# Building a Minibinder Against a Cupin Domain, One Substitution at a Time

The target is a cupin domain protein from Gammaproteobacteria, and the binder is a 93-residue helical minibinder. Every structure and every outcome below was computed, not measured, so whether any of these designs really binds is unknown.

Target sequence: MSINKIASALSELPEIWSERVHEYDLVLGIFDGSGYNLTFMNAGDRNVKHHHETYDAKLCFISGRGKVLIGDYFLEFNDGTTINVPKKTVHQIVCETDTLMLTIQNPATTFSDKGWKDIVFDEPLF

Starting binder sequence: MFSVIEKFLKKVLEILKNYDDDSPEEKKEKKKEIEKIIKQAEALEKKVKEYKKKAAKKANDEVMKQVYKILEAFLEALEEALKEFKKLKKEMD

Structure prediction before any mutation:
């Protein structure tokens, strides 16, 4: 599926595969000043190293196992793990299993149904 | 309102705008579009119910309680929207 078809699917579907970062993202919206996103990643996959300029992220792993790179260190995750990622901190999620998380952006950013606004990539995109 | 639900609602309302004035072929296409939106929302409802069930397994964790509450609020809003979409689709007949 081309990038243009992914963008079109974003406008028609509640969940989005992003070839650039290898995630399925479902933007729930803004509630009480925070942004909420459900994220799914396939077993054996990883996203692109990135950071956010304006918000702190909380990664709430509902199901899955793997590691999150934060700076130079990995933190392991499993079902129920929560990992806080301060703004301007480079991070990457590396999944051993199919992984489902709720991500919470505080404060909420300009975060549309079509994807993230505040994302700065720290390595080449896929 | 959750933005993904708002987007569904706006799209349904736009499809129904001036529906009675549409040609038979336009009406047929719009009925298909509404059905597609309903199926997308039902798929989302099913996925979020599954996610809520997984979060409930960790209900004693304070953060997972918050996750559960947010998913529950989202489901309540989505179920209400689905009820309206189905009512509106039935009225298109």
């Amino acid at each position: 599926m081309s990038i243009n078809k992914i963008a079109s699917a974003l406008s028609e579907l509640p969940e989005i595969w992003s070839e650039r970062v290898h995630e399925y993202d479902l933007v729930l919206g803004i509630f009480d000043g925070s942004g909420y996103n459900l994220t799914f990643m396939n077993a054996g996959d990883r996203n692109v190293k990135h950071h956010h300029e304006t918000y702190d992220a909380k990664l709430c792993f509902i199901s899955g196992r793997g590691k999150v790179l934060i700076g130079d260190y990995f933190l392991e995750f499993n079902d129920g793990t929560t990992i806080n990622v301060p703004k301007k901190t480079v991070h990457q999620i590396v999944c051993e299993t199919d992984t489902l998380m709720l991500t919470i952006q505080n404060p909420a950013t300009t975060f549309s149904d079509k994807g993230w606004k505040d994302i700065v990539f720290d390595e080449p995109l896929f | 309102m959750f933005s993904v639900i708002e987007k569904f609602l706006k799209k349904v309302l736009e499809i129904l705008k001036n529906y009675d004035d549409d040609s038979p072929e336009e009406k047929k296409e719009k009925k298909k579009e509404i059905e597609k939106i309903i199926k997308q929302a039902e798929a989302l409802e099913k996925k979020v119910k599954e996610y809520k069930k997984k979060a409930a397994k960790k209900a004693n964790d304070e953060v997972m309680k918050q996750v559960y509450k947010i998913l529950e609020a989202f489901l309540e809003a989505l179920e209400e929207a689905l009820k309206e979409f189905k009512k509106l689709k039935k009225e298109m007949d």

The site on the target was built mostly from strands. Its surface was largely greasy, with L26, V27, L28, F31, L38, C60, F61, I62, L100, L102 and I104, interrupted by polar residues such as Y36, K58, S63, T81 and T82. Nearby loops added L13, I16 and two acidic residues, E15 and D79. In each round, one or two substitutions were made in the parent, meaning the best design so far, and the result was compared with that parent. A variant replaced the parent only if it was predicted to be better.

## Round 1: Y51Q

With Y51Q, in the binder's second helix, the binder was predicted to hold the target less firmly, so the starting design remained the parent. Neither tyrosine nor glutamine had a reliably modelled position against the target, so the contacts could not explain the result. Glutamine did remove an aromatic ring, which may have mattered beside a greasy surface.

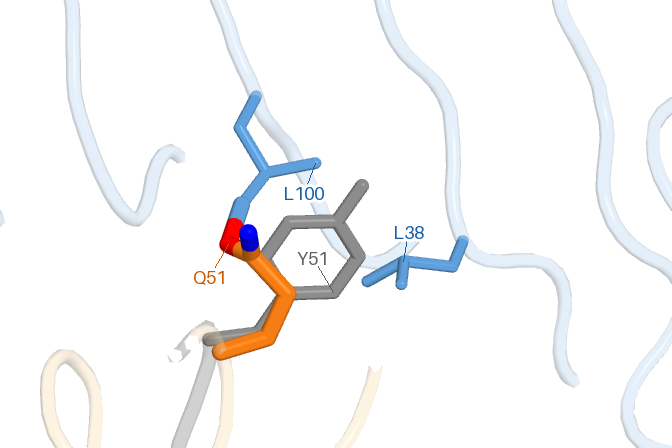
Y51Q near target residues L38 and L100, with the old side chain in gray, the new one in orange and the target's residues in blue. Here and below, any dashes link polar atoms that lie close in one sampled model; the description keeps to bonds found in a majority of the models.

## Round 2: M64F and A73Y

When M64F and A73Y, both in the third helix, were introduced into the parent, predicted binding to the target improved greatly, and the pair was carried forward. The parent offered no dependable contacts for comparison. In the new model, F64 lay against the target's C60, F61, I62 and G80, while Y73 met the target's F31. Both substitutions added an aromatic ring, which probably suited these non-polar neighbors, but the round could not divide the credit between them.

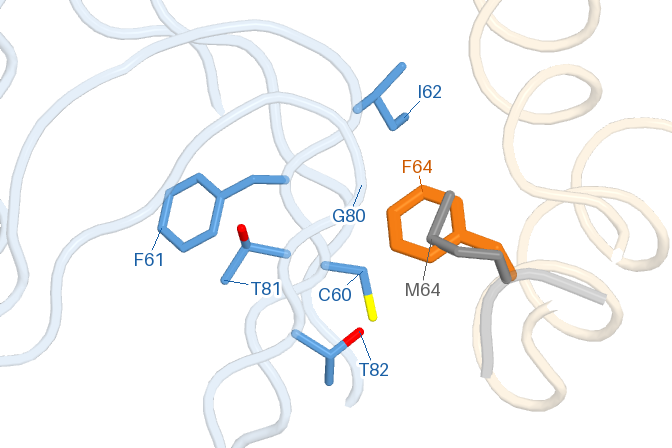
M64F beside target residues C60, F61, I62, G80, T81 and T82.

## Round 3: Y51Q

The Y51Q variant, now tested in the new parent, was predicted to underperform it by a wide margin, and the parent stayed. This time the model showed what was at stake: the binder's Y51 had rested against the target's L38 and L100, and Q51 had no reliable placement. A polar, non-aromatic side chain was probably a poor replacement between two leucines.

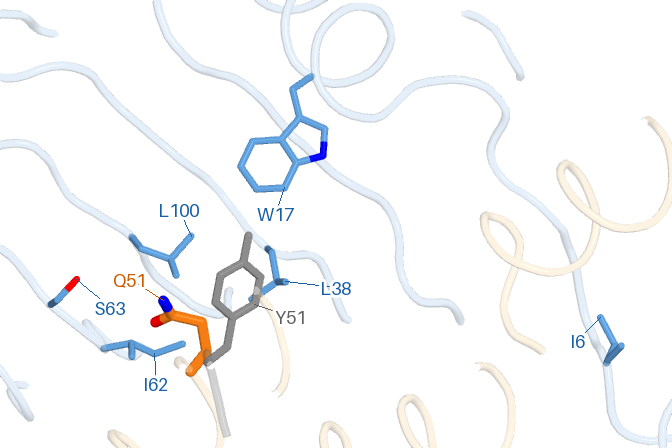
Y51Q among target residues I6, W17, L38, I62, S63 and L100.

## Round 4: E50D

With E50D, in the second helix, the binder was predicted to hold the target less firmly, and the parent was kept. Neither acid made a lasting contact with the target, and both carry a negative charge. The one recorded loss was elsewhere, where the binder's F8 no longer touched the target's I16. The contacts do not show how the substitution would have caused that.

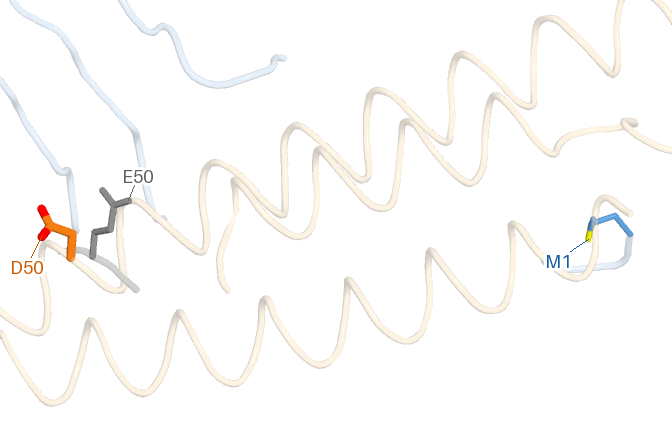
E50D, with target residue M1 drawn nearby.

## Round 5: V67Y

When V67Y, in the third helix, was introduced into the parent, predicted binding to the target weakened sharply, and the variant was dropped. V67 had nestled against the target's C60, I62 and L102. Tyrosine at this position could not be placed with confidence. Its much larger side chain was probably too big for a spot that valine had filled.

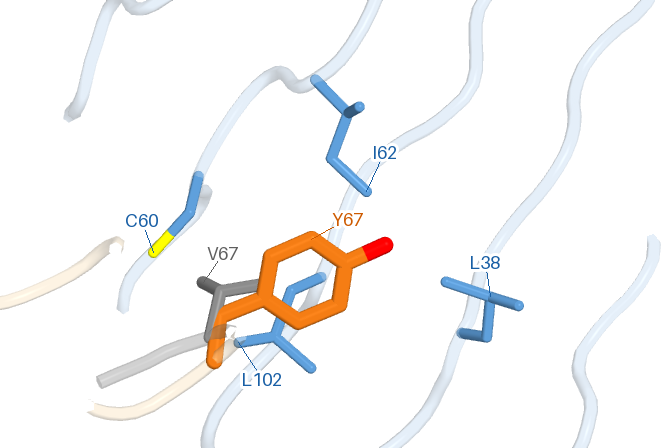
V67Y facing target residues L38, C60, I62 and L102.

## Round 6: S3N

The S3N variant, altered in the first helix, was predicted to outperform the parent, and it became the new parent. The backbone hydrogen bond between binder residue 3 and the target's L28 was present before and after. N3 added contact with the target's V27, and the binder's Q66 gained contact with the target's I104. Asparagine's larger side chain may have helped by reaching more of the strand.

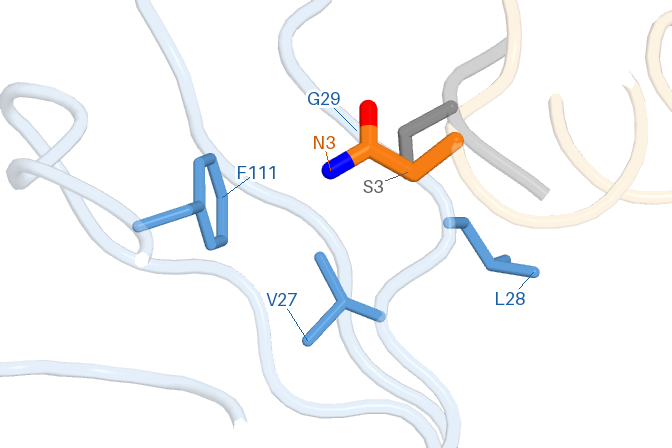
S3N beside target residues V27, L28, G29 and F111.

## Round 7: F64V and Y73F

With F64V and Y73F, both in the third helix, the binder was predicted to hold the target far less firmly, so the parent stayed. F64 had covered the target's C60, F61, I62 and G80, and Y73 had met the target's F31. Neither replacement had a trustworthy position. Valine is smaller and has no ring, which may have left the surface near residue 64 poorly covered, but the two effects could not be separated.

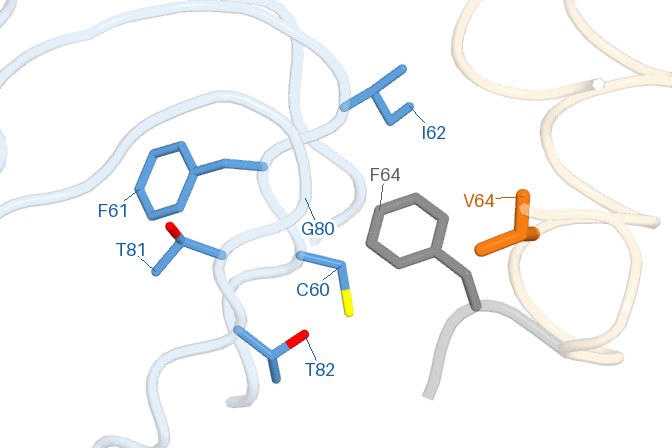
F64V against target residues C60, F61, I62, G80, T81 and T82.

## Round 8: L71R

When L71R, in the third helix, was introduced into the parent, predicted binding to the target weakened greatly, and the substitution was not kept. L71 had made only slight contact with the target's I62, so little direct contact was at risk. R71 had no dependable placement. A positive charge was probably unwelcome so close to a greasy strand.

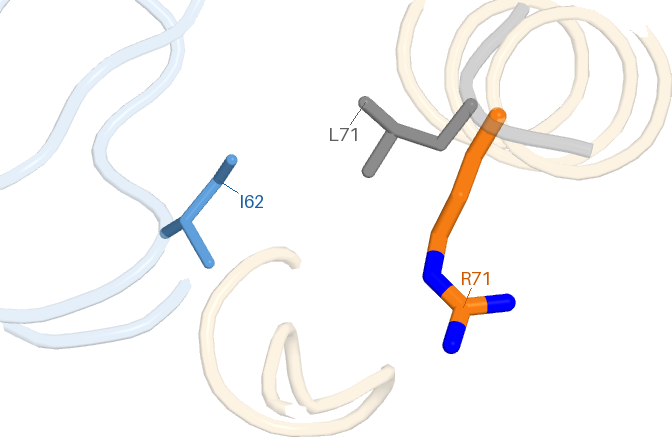
L71R near target residue I62, with the variant laid onto the earlier design's pose.

## Round 9: F64E

The F64E variant was predicted to underperform the parent by a wide margin, and the parent was retained. This substitution tested position 64 alone. The phenylalanine's contacts with the target's C60, F61, I62 and G80 gave way to a glutamate that could not be placed reliably. A negative charge was probably a poor match for that mostly non-polar patch.

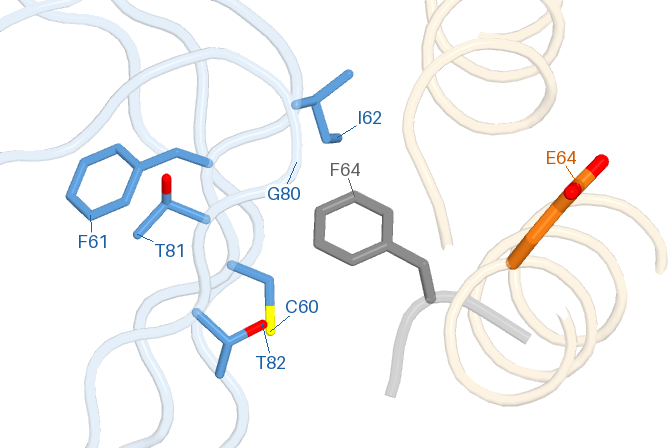
F64E at target residues C60, F61, I62, G80, T81 and T82, with the variant laid onto the earlier design's pose.

## Round 10: Q40V and L44R

With Q40V and L44R, both in the second helix, the binder was predicted to hold the target far less firmly, and the parent stayed. Q40 had lightly touched the target's E12, L13 and E15, whereas V40 made no steady contact. L44 had sat against the target's L13 and I16, whereas R44 lay against L26. The whole binder also shifted, and N3 lost both its contact with V27 and its hydrogen bond with L28. Placing a charge where leucine had met greasy residues may have contributed, but the pair was not separated.

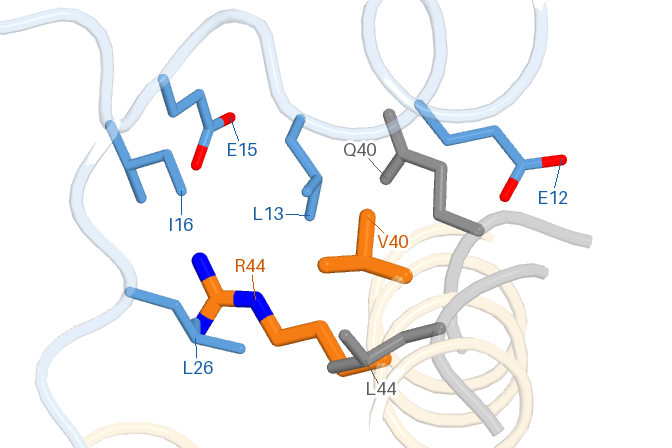
Q40V and L44R near target residues E12, L13, E15, I16 and L26.

## Round 11: F64Y

When F64Y was introduced into the parent, predicted binding to the target weakened greatly, and the variant was set aside. Y64 kept contact with the target's C60 and G80, and its side chain gained hydrogen bonds to the backbone of F61 and T81. The binder's K54 also gained a hydrogen bond to the target's S63. Against that, packing on F61 and I62 was lost, as was the binder's V63 contact with T82. The added polar hydroxyl was probably a poor trade for greasy contact, though the contacts alone do not account for so large a drop.

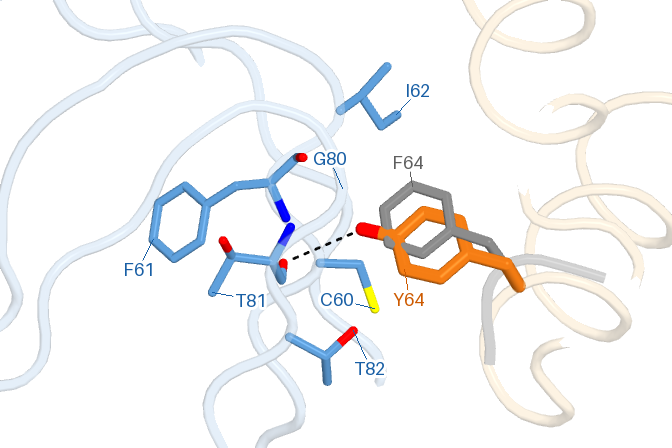
F64Y beside target residues C60, F61, I62, G80, T81 and T82.

## Round 12: F64M and I70V

The variant with F64M and I70V, both in the third helix, was predicted to underperform the parent by a wide margin, so the parent stayed. M64 still touched the target's I62 and G80 but lost C60 and F61. V70 kept Y36 but lost F31. The binder's K54 and Q66 also lost their contacts with I62 and I104. Both new side chains were non-polar, so the loss of the ring at 64 and of bulk at 70 may each have played a part.

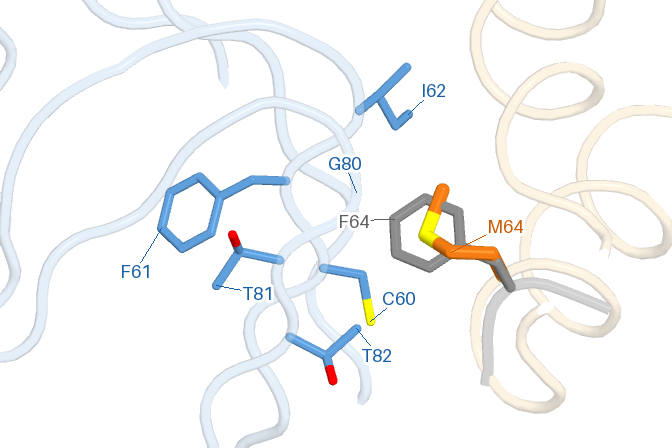
F64M against target residues C60, F61, I62, G80, T81 and T82.

## Round 13: Q66G and I70V

With Q66G and I70V, both in the third helix, the binder was predicted to hold the target far less firmly, and neither was carried forward. Q66 had made a hydrogen bond to the target's Y36 and touched I104, while I70 had met F31 and Y36. Neither replacement was confidently placed. Glycine has no side chain with which to replace glutamine's contacts, a likely handicap, but I70V could also have contributed.

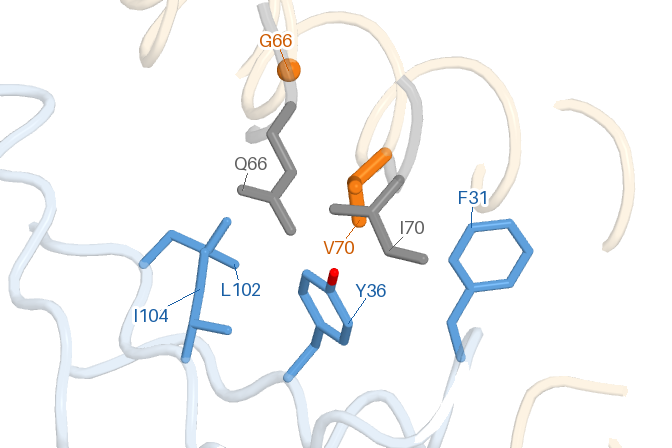
Q66G and I70V near target residues F31, Y36, L102 and I104.

## Round 14: V63I and F64Y

When V63I and F64Y, neighbors in the third helix, were introduced into the parent, predicted binding to the target weakened greatly, and the parent was kept. The binder's V63 had touched the target's K58 and T82, and F64 had held its usual four-residue patch. Neither new side chain had a reliable position. F64Y had already done badly alone, so the share due to V63I remained unknown.

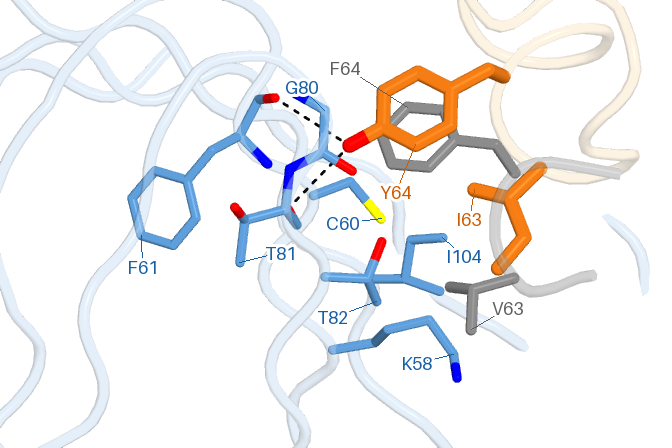
V63I and F64Y beside target residues K58, C60, F61, G80, T81, T82 and I104.

## Round 15: F64Y and I70V

The variant with F64Y and I70V was predicted to underperform the parent by a wide margin, and the parent stayed. Y64 kept contact with the target's C60, I62 and G80 and formed side-chain hydrogen bonds to the backbone of F61 and T81. V70 kept both F31 and Y36. Even so, the binder shifted and V63 lost T82. The tyrosine's added polarity remained a plausible cause, since F64Y alone had fared similarly.

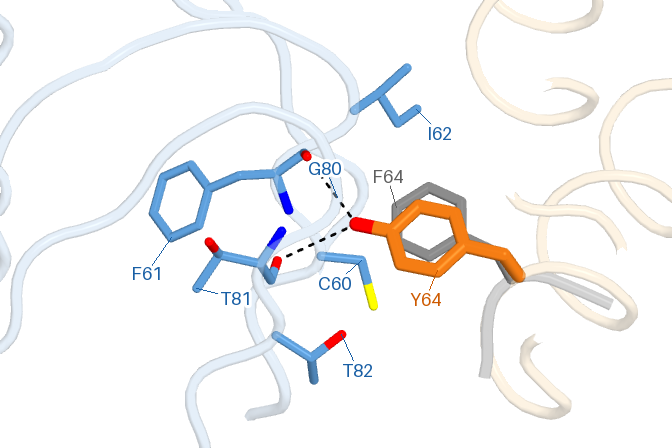
F64Y among target residues C60, F61, I62, G80, T81 and T82.

## Round 16: K58H

With K58H, in the binder's second helix, the binder was predicted to hold the target more firmly, and H58 entered the new parent. The binder's K58 had touched only the target's G80, while H58 touched both G80 and D79. Histidine's ring is polar and can carry a positive charge, which probably suited a spot beside an acidic residue.

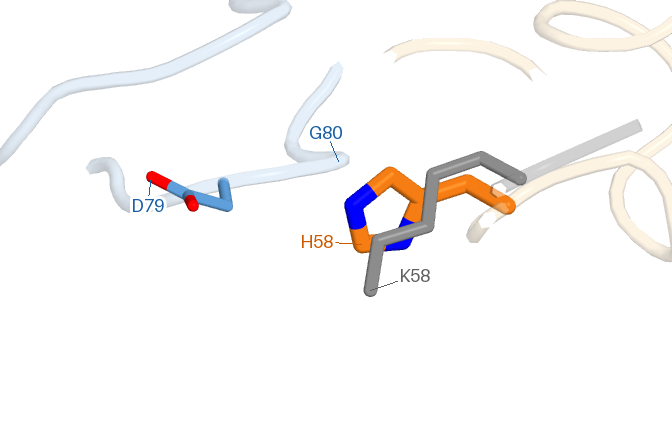
K58H in the binder beside target residues D79 and G80.

## Round 17: F2N and K7L

When F2N, in the loop at the binder's start, and K7L, in its first helix, were introduced into the parent, predicted binding to the target was left essentially unchanged, so the parent stayed. F2 had rested on the target's L28, while N2 only grazed V27 and F111. K7 had lain against E15, and L7 made no steady contact. N3's hydrogen bond with L28 and Q66's contact with I104 also disappeared. In return, V4 gained a backbone hydrogen bond with V27, and Q40 touched L13. Gains and losses may have offset each other.

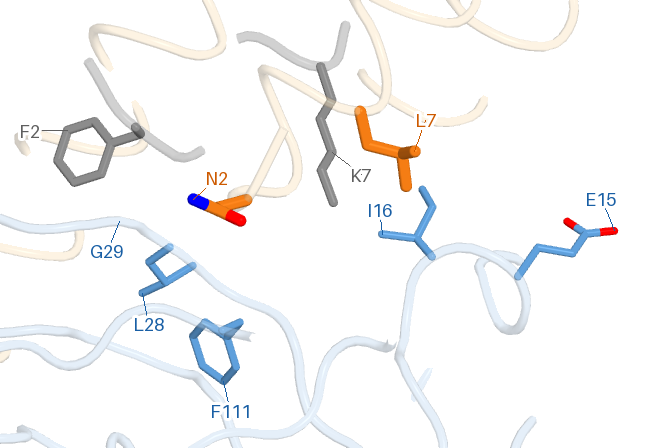
F2N and K7L near target residues E15, I16, L28, G29 and F111.

## Round 18: Q66I

The Q66I variant was predicted to underperform the parent, which was retained. Q66 had made a hydrogen bond to the target's Y36 and packed against I104. I66 only brushed both. Isoleucine is non-polar and cannot replace a side-chain hydrogen bond, which probably cost more than its greasiness returned.

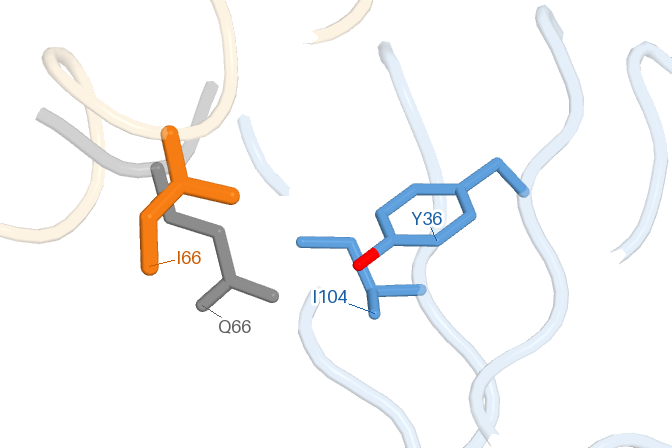
Q66I facing target residues Y36 and I104.

## Round 19: V4L and K36R

With V4L, in the first helix, and K36R, in the second, the binder was predicted to hold the target about as firmly as before, so the parent stayed. V4 had touched the target's L26. L4 reached I16, L26 and L28 and added a backbone hydrogen bond with L28. R36 formed a salt bridge with E15, where K36 had made no steady contact. The contacts do not explain why these additions brought no clear predicted gain.

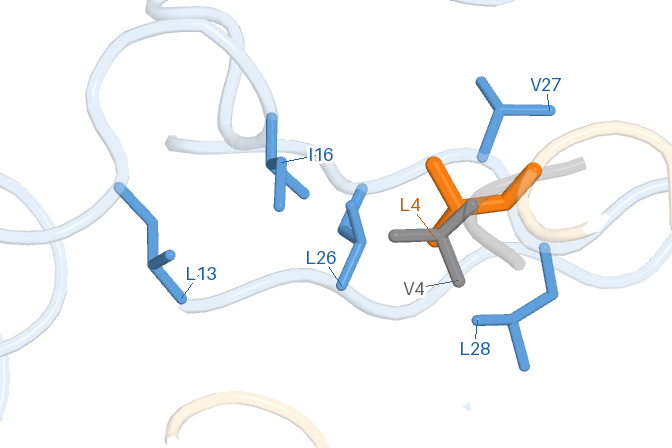
V4L beside target residues L13, I16, L26, V27 and L28.

## The final design

The best design was the parent that emerged from K58H. It differed from the start by S3N, K58H, M64F and A73Y, and it was predicted to bind far better than the starting design, with a confidently modelled interface.

Final binder sequence: MFNVIEKFLKKVLEILKNYDDDSPEEKKEKKKEIEKIIKQAEALEKKVKEYKKKAAKHANDEVFKQVYKILEYFLEALEEALKEFKKLKKEMD

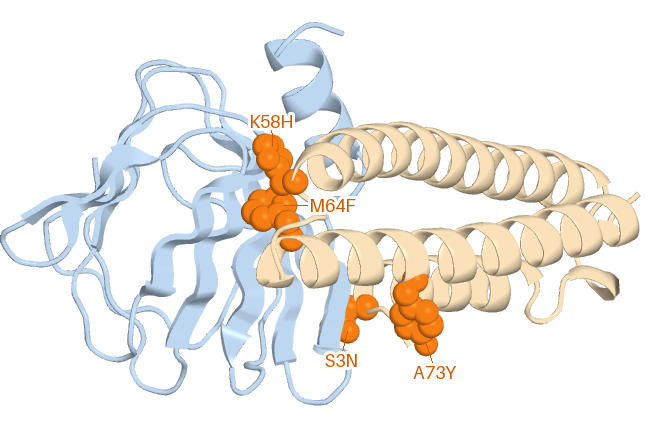
The whole final complex, with the target in pale blue, the binder in pale orange and the side chains that differ from the start as orange spheres.

## What this target wants from a binder

The predictions favored a third helix that covers the target's greasy strands. Position 64 was the clearest case: phenylalanine was preferred, and glutamate and tyrosine each failed alone by a wide margin. Valine and methionine also fared badly there, though only alongside other substitutions. At 67, compact valine was favored over tyrosine. At 66, glutamine was favored over isoleucine, which suggests that a polar side chain is useful beside the target's Y36. Tyrosine at 73 arrived in a successful pair, so its own value is unproven, as is the need for isoleucine at 70.

On the second helix, the predictions favored tyrosine at 51, against the target's L38 and L100, and histidine at 58, beside D79 and G80. Leucine at 44 looked sensible but was never tested alone. On the first helix, asparagine at 3 was favored over serine, while the paired changes at 2 and 7, and at 4 and 36, made little predicted difference.

What the predictions advise against is charge facing the greasy strands, as at 64 and 71, and excess bulk at 67. They also caution that extra hydrogen bonds may not repay lost non-polar contact, as F64Y showed.